Researcher: The target is coenzyme PQQ synthesis protein D (PqqD) from Actinomycetes: MPVRPVPGVKVTVSQNGRLQLFSTLTEKRFECNGVGTAIWIALRQHDGKTGAAATMLADLWRTDPDNTLADIEMWVDELTDAGLLHTES

The starting design is a 75-residue minibinder: MSLEELALKKFKELAKKYGLSKIIEEHFLFFLPYFVKVVKEGGPESKEEFLEIAELILINIIKLTKEYEEKRKNQ

The predicted pose of the binder on its target:
């Protein structure tokens, strides 16, 4: 099931070049490191499909796609708990 | 010059500087248009601001990619 930003999430860039996500509804803020920024881009490109995002990033990084999917799932869980992502059913 | 062209030019400079393999470079080119879209959403106010932000993010992703390359060599 695809993962999507919660309505009202805004994207900005911090002074150190990191992507920042901000919920206008909950006022929660999350700053992405390089991994999180790449995951966000990959999910946006693949319509929230974590398997496709994992394949793309594993190819980009020349690494194991199963480990990449696990990284994505942990990251998605963290942002879901923060109210910045949700899974559509 | 469009933001997409500026980002491509910057990426090619960084790929040479960090010695990315041809295969990795090709995967980055597929990634790059969506990278530009995300940086544009951040709201840079000028082409110069866009490039500063894009360069910082690209360097971080490239360094991560080089880290994964080193782990593969040690298998």

What does the site look like?

Modeller: The target's strands present V11, V13 and L19 beside a helical surface that includes A38, W40, I41, M56, L57, L60 and W61. Its polar residues include R44, Q45, D59 and R62. All structures and outcomes here are computed, with no experimental measurement behind them.

Researcher: What does I23→Q do in the binder's second helix?

Modeller: Predicted binding is about the same, so the start remains the working design. Neither version is placed reliably on the target, leaving no contacts to compare.

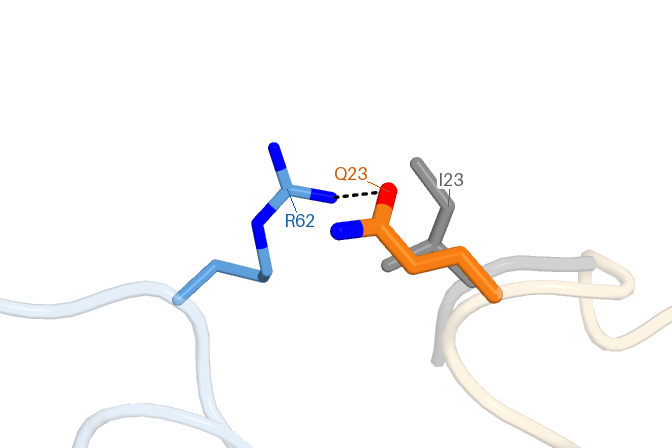
I23→Q near target R62, with the old side chain gray, the new one orange and target residues blue. Each close-up shows one of several predicted models, with close polar atoms joined by dashes; some don't hold up in repeat predictions, and the text doesn't count them.

Researcher: And H27→N/Y68→H, in the second and third helices?

Modeller: The pair is computed to be unfavorable. Both side chains shrink, but the binder's placement stays uncertain and neither edit can be singled out.

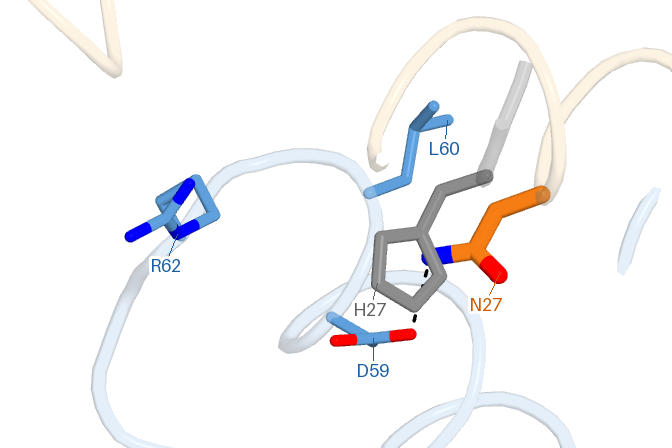
H27→N with target D59, L60 and R62.

Researcher: What about H27→L alone?

Modeller: Predicted binding is weaker. A hydrophobic side chain replaces a polar ring, with no dependable contacts to explain the result.

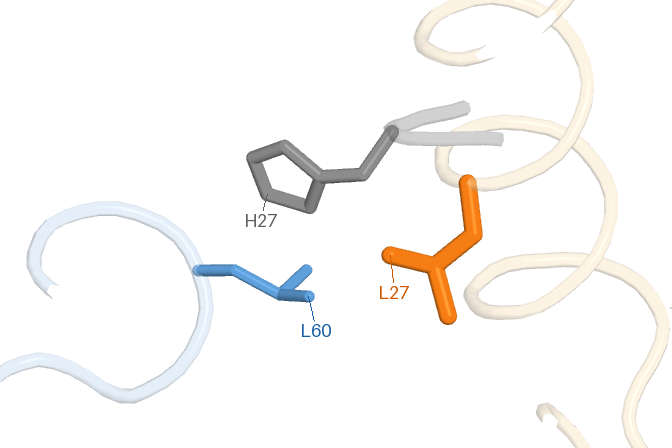
H27→L near target L60, with the old binder overlaid on the new pose.

Researcher: How does L64→R fare in the third helix?

Modeller: The predicted effect is negative. It puts a charge at a hydrophobic position, though the docking is too uncertain to say what that charge meets.

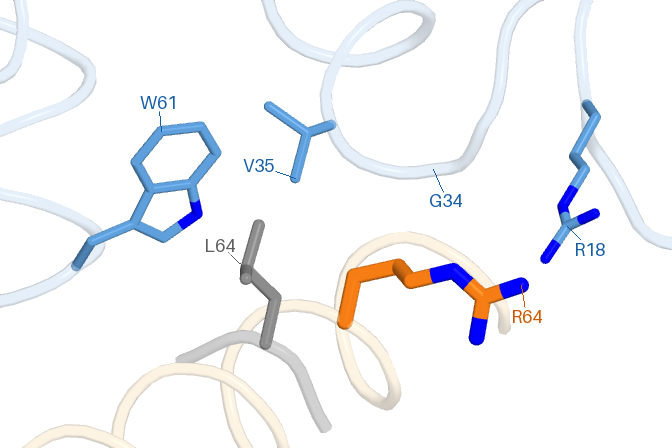
L64→R with target R18, G34, V35 and W61.

Researcher: What about V38→L/E41→W in the second helix?

Modeller: Together they are computed to be unfavorable. They add bulk and remove a negative charge, but without a settled pose the cause is unclear.

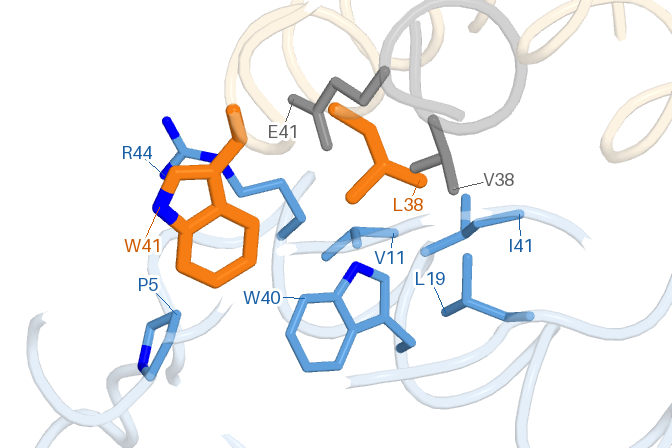
V38→L/E41→W with target V11, L19, W40, I41 and R44.

Researcher: And G42→M, in the same helix?

Modeller: Predicted binding is stronger, and this becomes the working design. The binder now takes a well-defined position, with M42 against target V11, T12 and L19. Glycine has no side chain to offer these strands, so methionine plausibly supplies a hydrophobic anchor. It may also steady the helix.

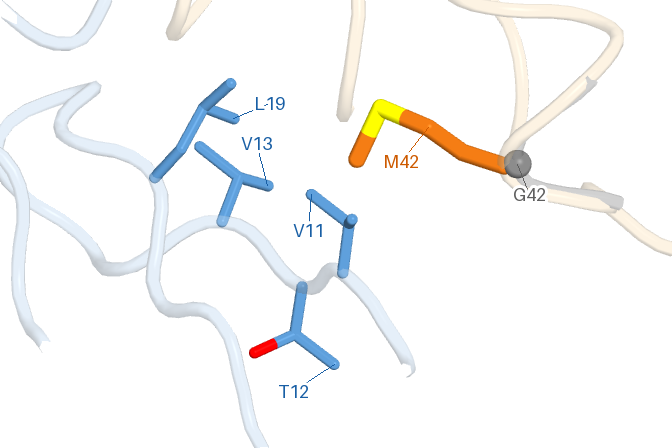
G42→M with target V11, T12, V13 and L19, the old binder overlaid on the new pose.

Researcher: What does Y68→N do on that background?

Modeller: The prediction is essentially unchanged, and Y68 stays. Both tyrosine and asparagine lie against target W61, suggesting that the ring adds little in this design.

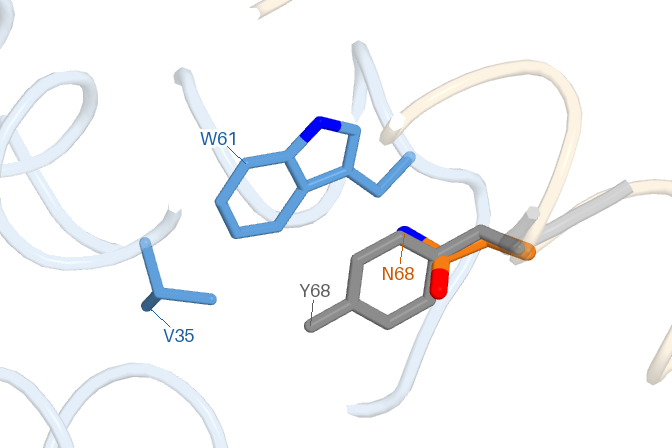
Y68→N with target V35 and W61.

Researcher: And E41→Q/I57→M?

Modeller: The predicted effect is negative. Beforehand, binder E41 forms a salt bridge with target R44, while I57 in the third helix rests on target V13 and L19. Afterward, the whole placement becomes uncertain. Losing the charge, reshaping the hydrophobic contact, or both could be responsible.

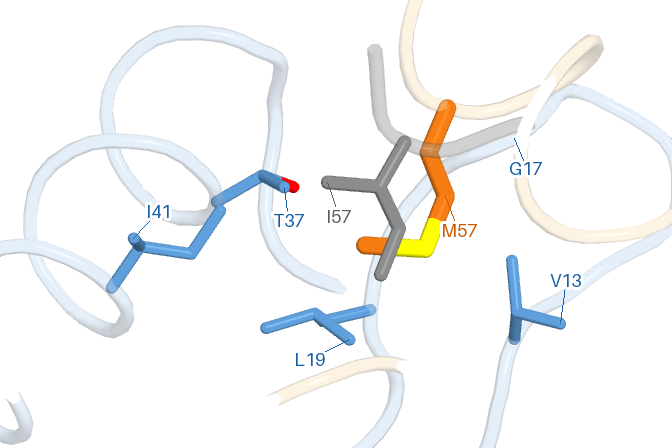
I57→M with target V13, G17, L19, T37 and I41.

Researcher: What happens with Y34→G in the binder's second helix?

Modeller: Predicted binding is far stronger, and the edit joins M42 in the working design. Tyrosine leans on target Q45, whereas glycine hydrogen-bonds to it through the backbone. The backbone of binder F30 also gains a bond to Q45, binder F31 reaches target A38, and binder I24 meets target R62. The likely reading is that the bulky ring holds the helix away, and removing it lets the backbone approach.

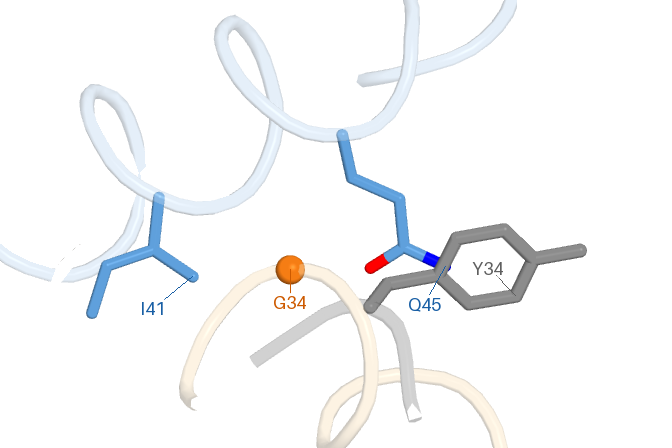
Y34→G with target I41 and Q45.

Researcher: What about F31→L, one turn away?

Modeller: That is computed to be unfavorable. Phenylalanine spans target A38, I41, M56, L57 and L60, and leucine loses A38 and L57. Binder P33 picks up target Q45, but binder I24 leaves target R62. Leucine seems too small to fill this hydrophobic pocket.

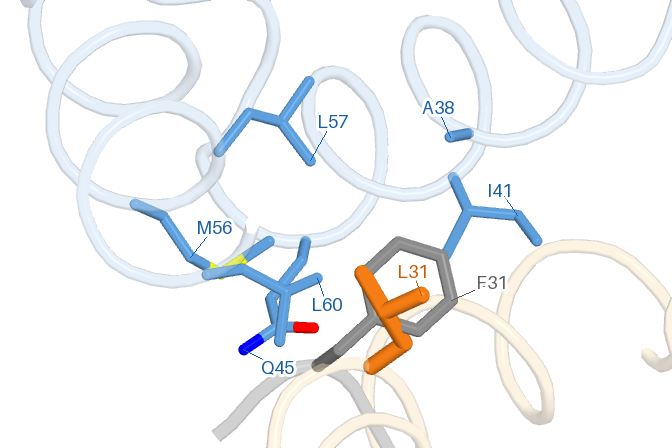
F31→L with target A38, I41, M56, L57 and L60.

Researcher: And I57→A?

Modeller: Predicted binding is much weaker. Isoleucine covers target V13 and L19, while alanine only grazes target G17. Binder M42 also shifts from target L19 to T12 and V13. Uncovering that hydrophobic patch probably costs more than a new hydrogen bond from binder R72 to the target R62 backbone can repay.

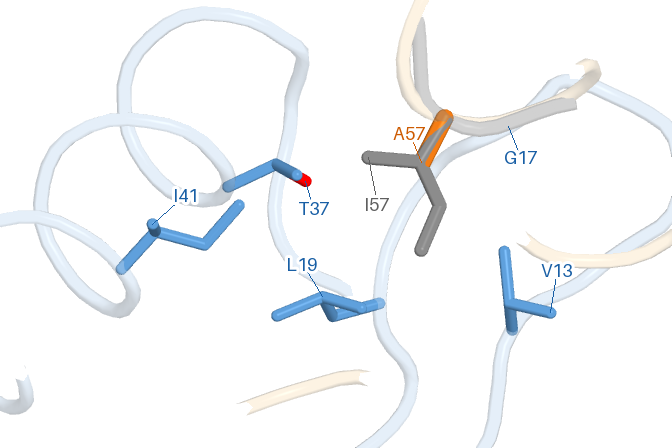
I57→A with target V13, G17 and L19.

Researcher: How does M42→Y/I61→L compare?

Modeller: The predicted effect is negative. Binder residue 42 trades target V11 and L19 for V13, and residue 61, in the third helix, keeps target A38 but loses T37. Binder I57 also loses target L19, and binder I24 loses target R62. Poorer coverage of L19 may matter, but the edits are not separated.

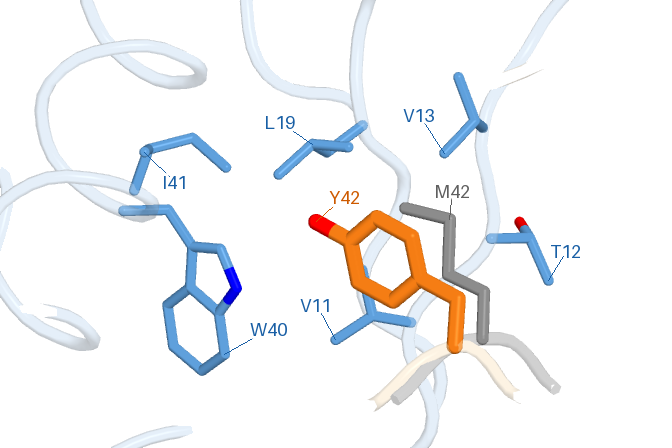
M42→Y with target V11, T12, V13 and L19.

Researcher: What does I57→Y do?

Modeller: It is computed to be strongly unfavorable. Tyrosine retains target V13 and L19 and adds T37, yet binder M42 slips from target L19 to T12 and V13. Binder I24 and F28 also lose target R62 and L60, respectively. Taken with alanine, this suggests a narrow size window at position 57, where too much or too little bulk disturbs other contacts.

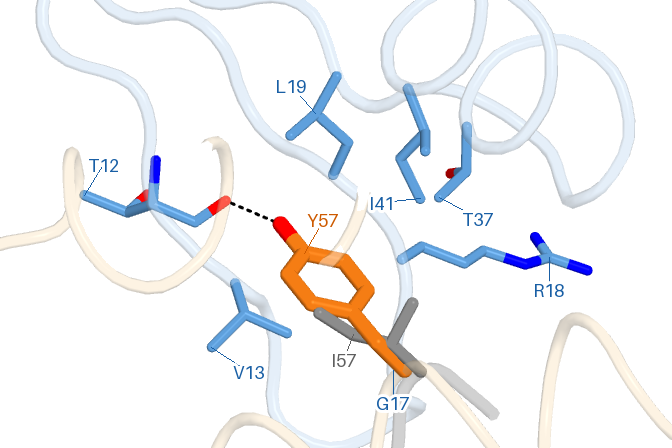
I57→Y with target T12, V13, L19 and T37.

Researcher: And V38→M?

Modeller: Predicted binding is far weaker. Valine sits against target W40, I41 and R44, and methionine exchanges R44 for L19. Binder M42 loses that same L19, and binder K37 loses its hydrogen bond to the target R44 backbone. The longer chain may intrude on the space M42 uses.

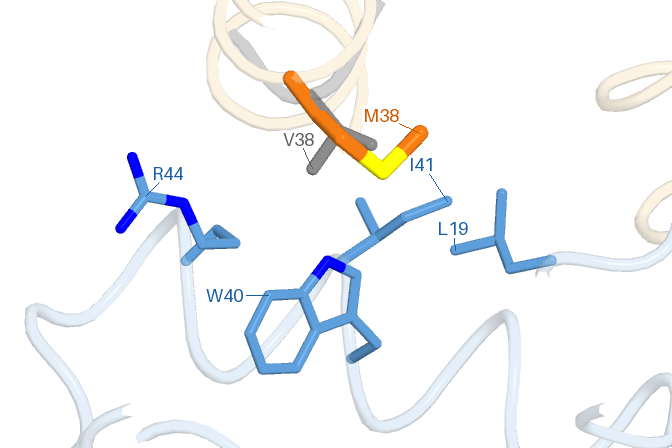
V38→M with target L19, W40, I41 and R44.

Researcher: What about I24→S/I61→Q?

Modeller: The predicted effect is positive, and both enter the working design. In the second helix, binder residue 24 gives up target R62 and only brushes target L60. Binder Q61 loses target T37 but keeps A38 and hydrogen-bonds to the backbone of target G34. Binder N60 gains a bond to the target N16 backbone, although binder K37 loses its bond to target R44 and binder T65 loses both bonding and packing with target W61. The new backbone bonds may outweigh those losses, but neither edit can take the credit alone.

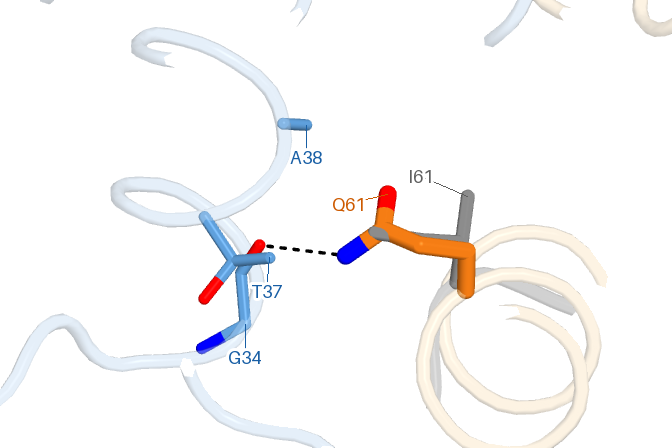
I61→Q with target G34, T37 and A38.

Researcher: And H27→K/N60→L?

Modeller: Predicted binding holds about level, so neither is kept. Like histidine, lysine contacts target D59 and L60, and it adds a salt bridge to D59. The leucine keeps target G17 and adds target R18, G34 and T37, but forfeits the bond to target N16. Gains and losses may cancel.

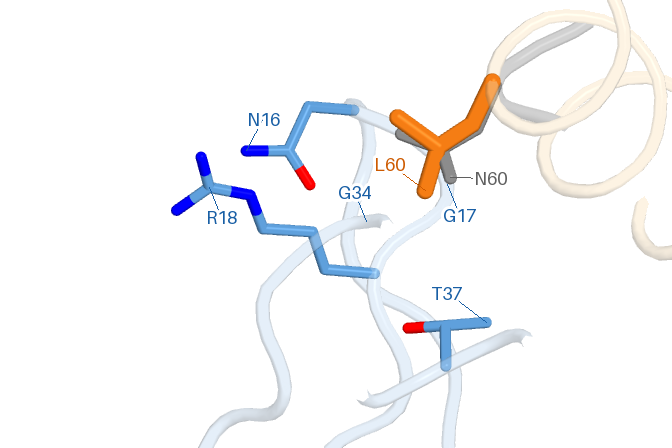
N60→L with target N16, G17, R18, G34 and T37.

Researcher: How does F31→R/L56→V fare?

Modeller: The predicted effect is strongly negative. Arginine keeps target M56 and forms a salt bridge with D59, but abandons A38, I41 and L57. The backbone bonds from binder F30 and G34 to target Q45 vanish, as does binder F35's contact with target I41, despite some new contacts elsewhere. In the third helix, valine retains leucine's contacts with target V13 and Q15 and adds G17. Emptying the hydrophobic pocket is a plausible cause, consistent with F31→L, although this pair does not isolate it.

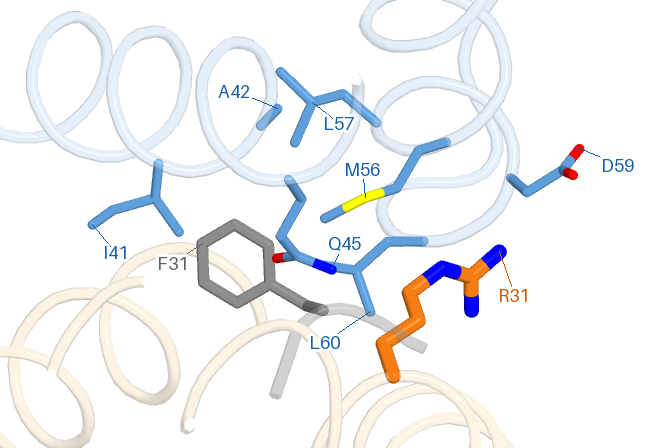
F31→R with target I41, Q45, M56, L57 and D59.

Researcher: What does Y68→N do in the current working design?

Modeller: Here predicted binding is weaker. Tyrosine now lies against target W61 and T63, while asparagine scarcely reaches W61. In the earlier, neutral trial asparagine preserves the W61 contact, so the ring's value appears to depend on the surrounding interface.

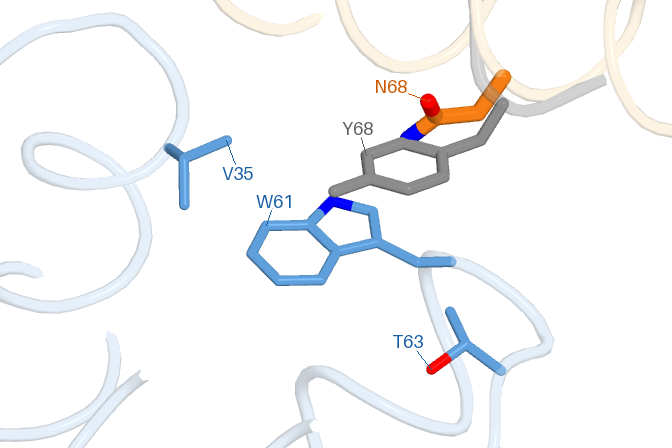
Y68→N with target V35, W61 and T63.

Researcher: Which design is best overall?

Modeller: The one carrying I24→S/Y34→G/G42→M/I61→Q, with predicted binding far stronger than the start's: MSLEELALKKFKELAKKYGLSKISEEHFLFFLPGFVKVVKEMGPESKEEFLEIAELILINQIKLTKEYEEKRKNQ

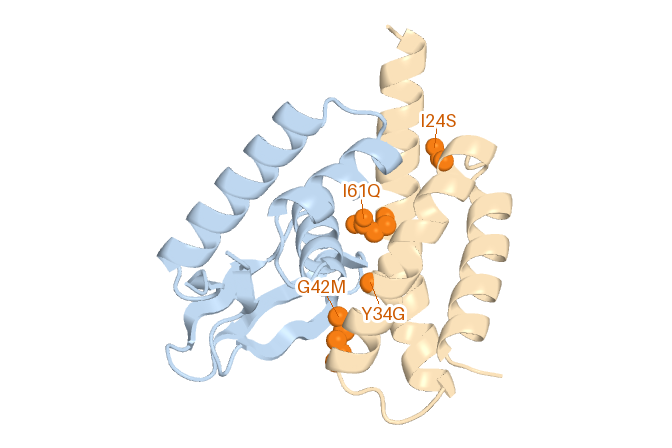
The final complex, with the target pale blue, the binder pale orange and side chains that differ from the start as orange spheres.

Researcher: What does this target want from a binder?

Modeller: The predictions favor closely fitted hydrophobic side chains on two binder helices. These are an aromatic F31 against target A38, I41, M56 and L57, a compact V38 against target W40 and I41, and M42 and I57 sharing target L19 on the strands. A ring at binder position 68 helps when it reaches target W61 and T63.

They also favor glycine at binder position 34, which appears to let the backbone bond to target Q45. The polar pair S24/Q61 is favored together, with Q61 and N60 bonding to the target backbone, and binder E41 offers a matching charge to target R44.

They disfavor bulk at binder position 34, a longer chain at 38, a much smaller or larger residue at 57, and loss of the ring at 31. Extra contacts or salt bridges are not expected to help when they come at the expense of that hydrophobic fit.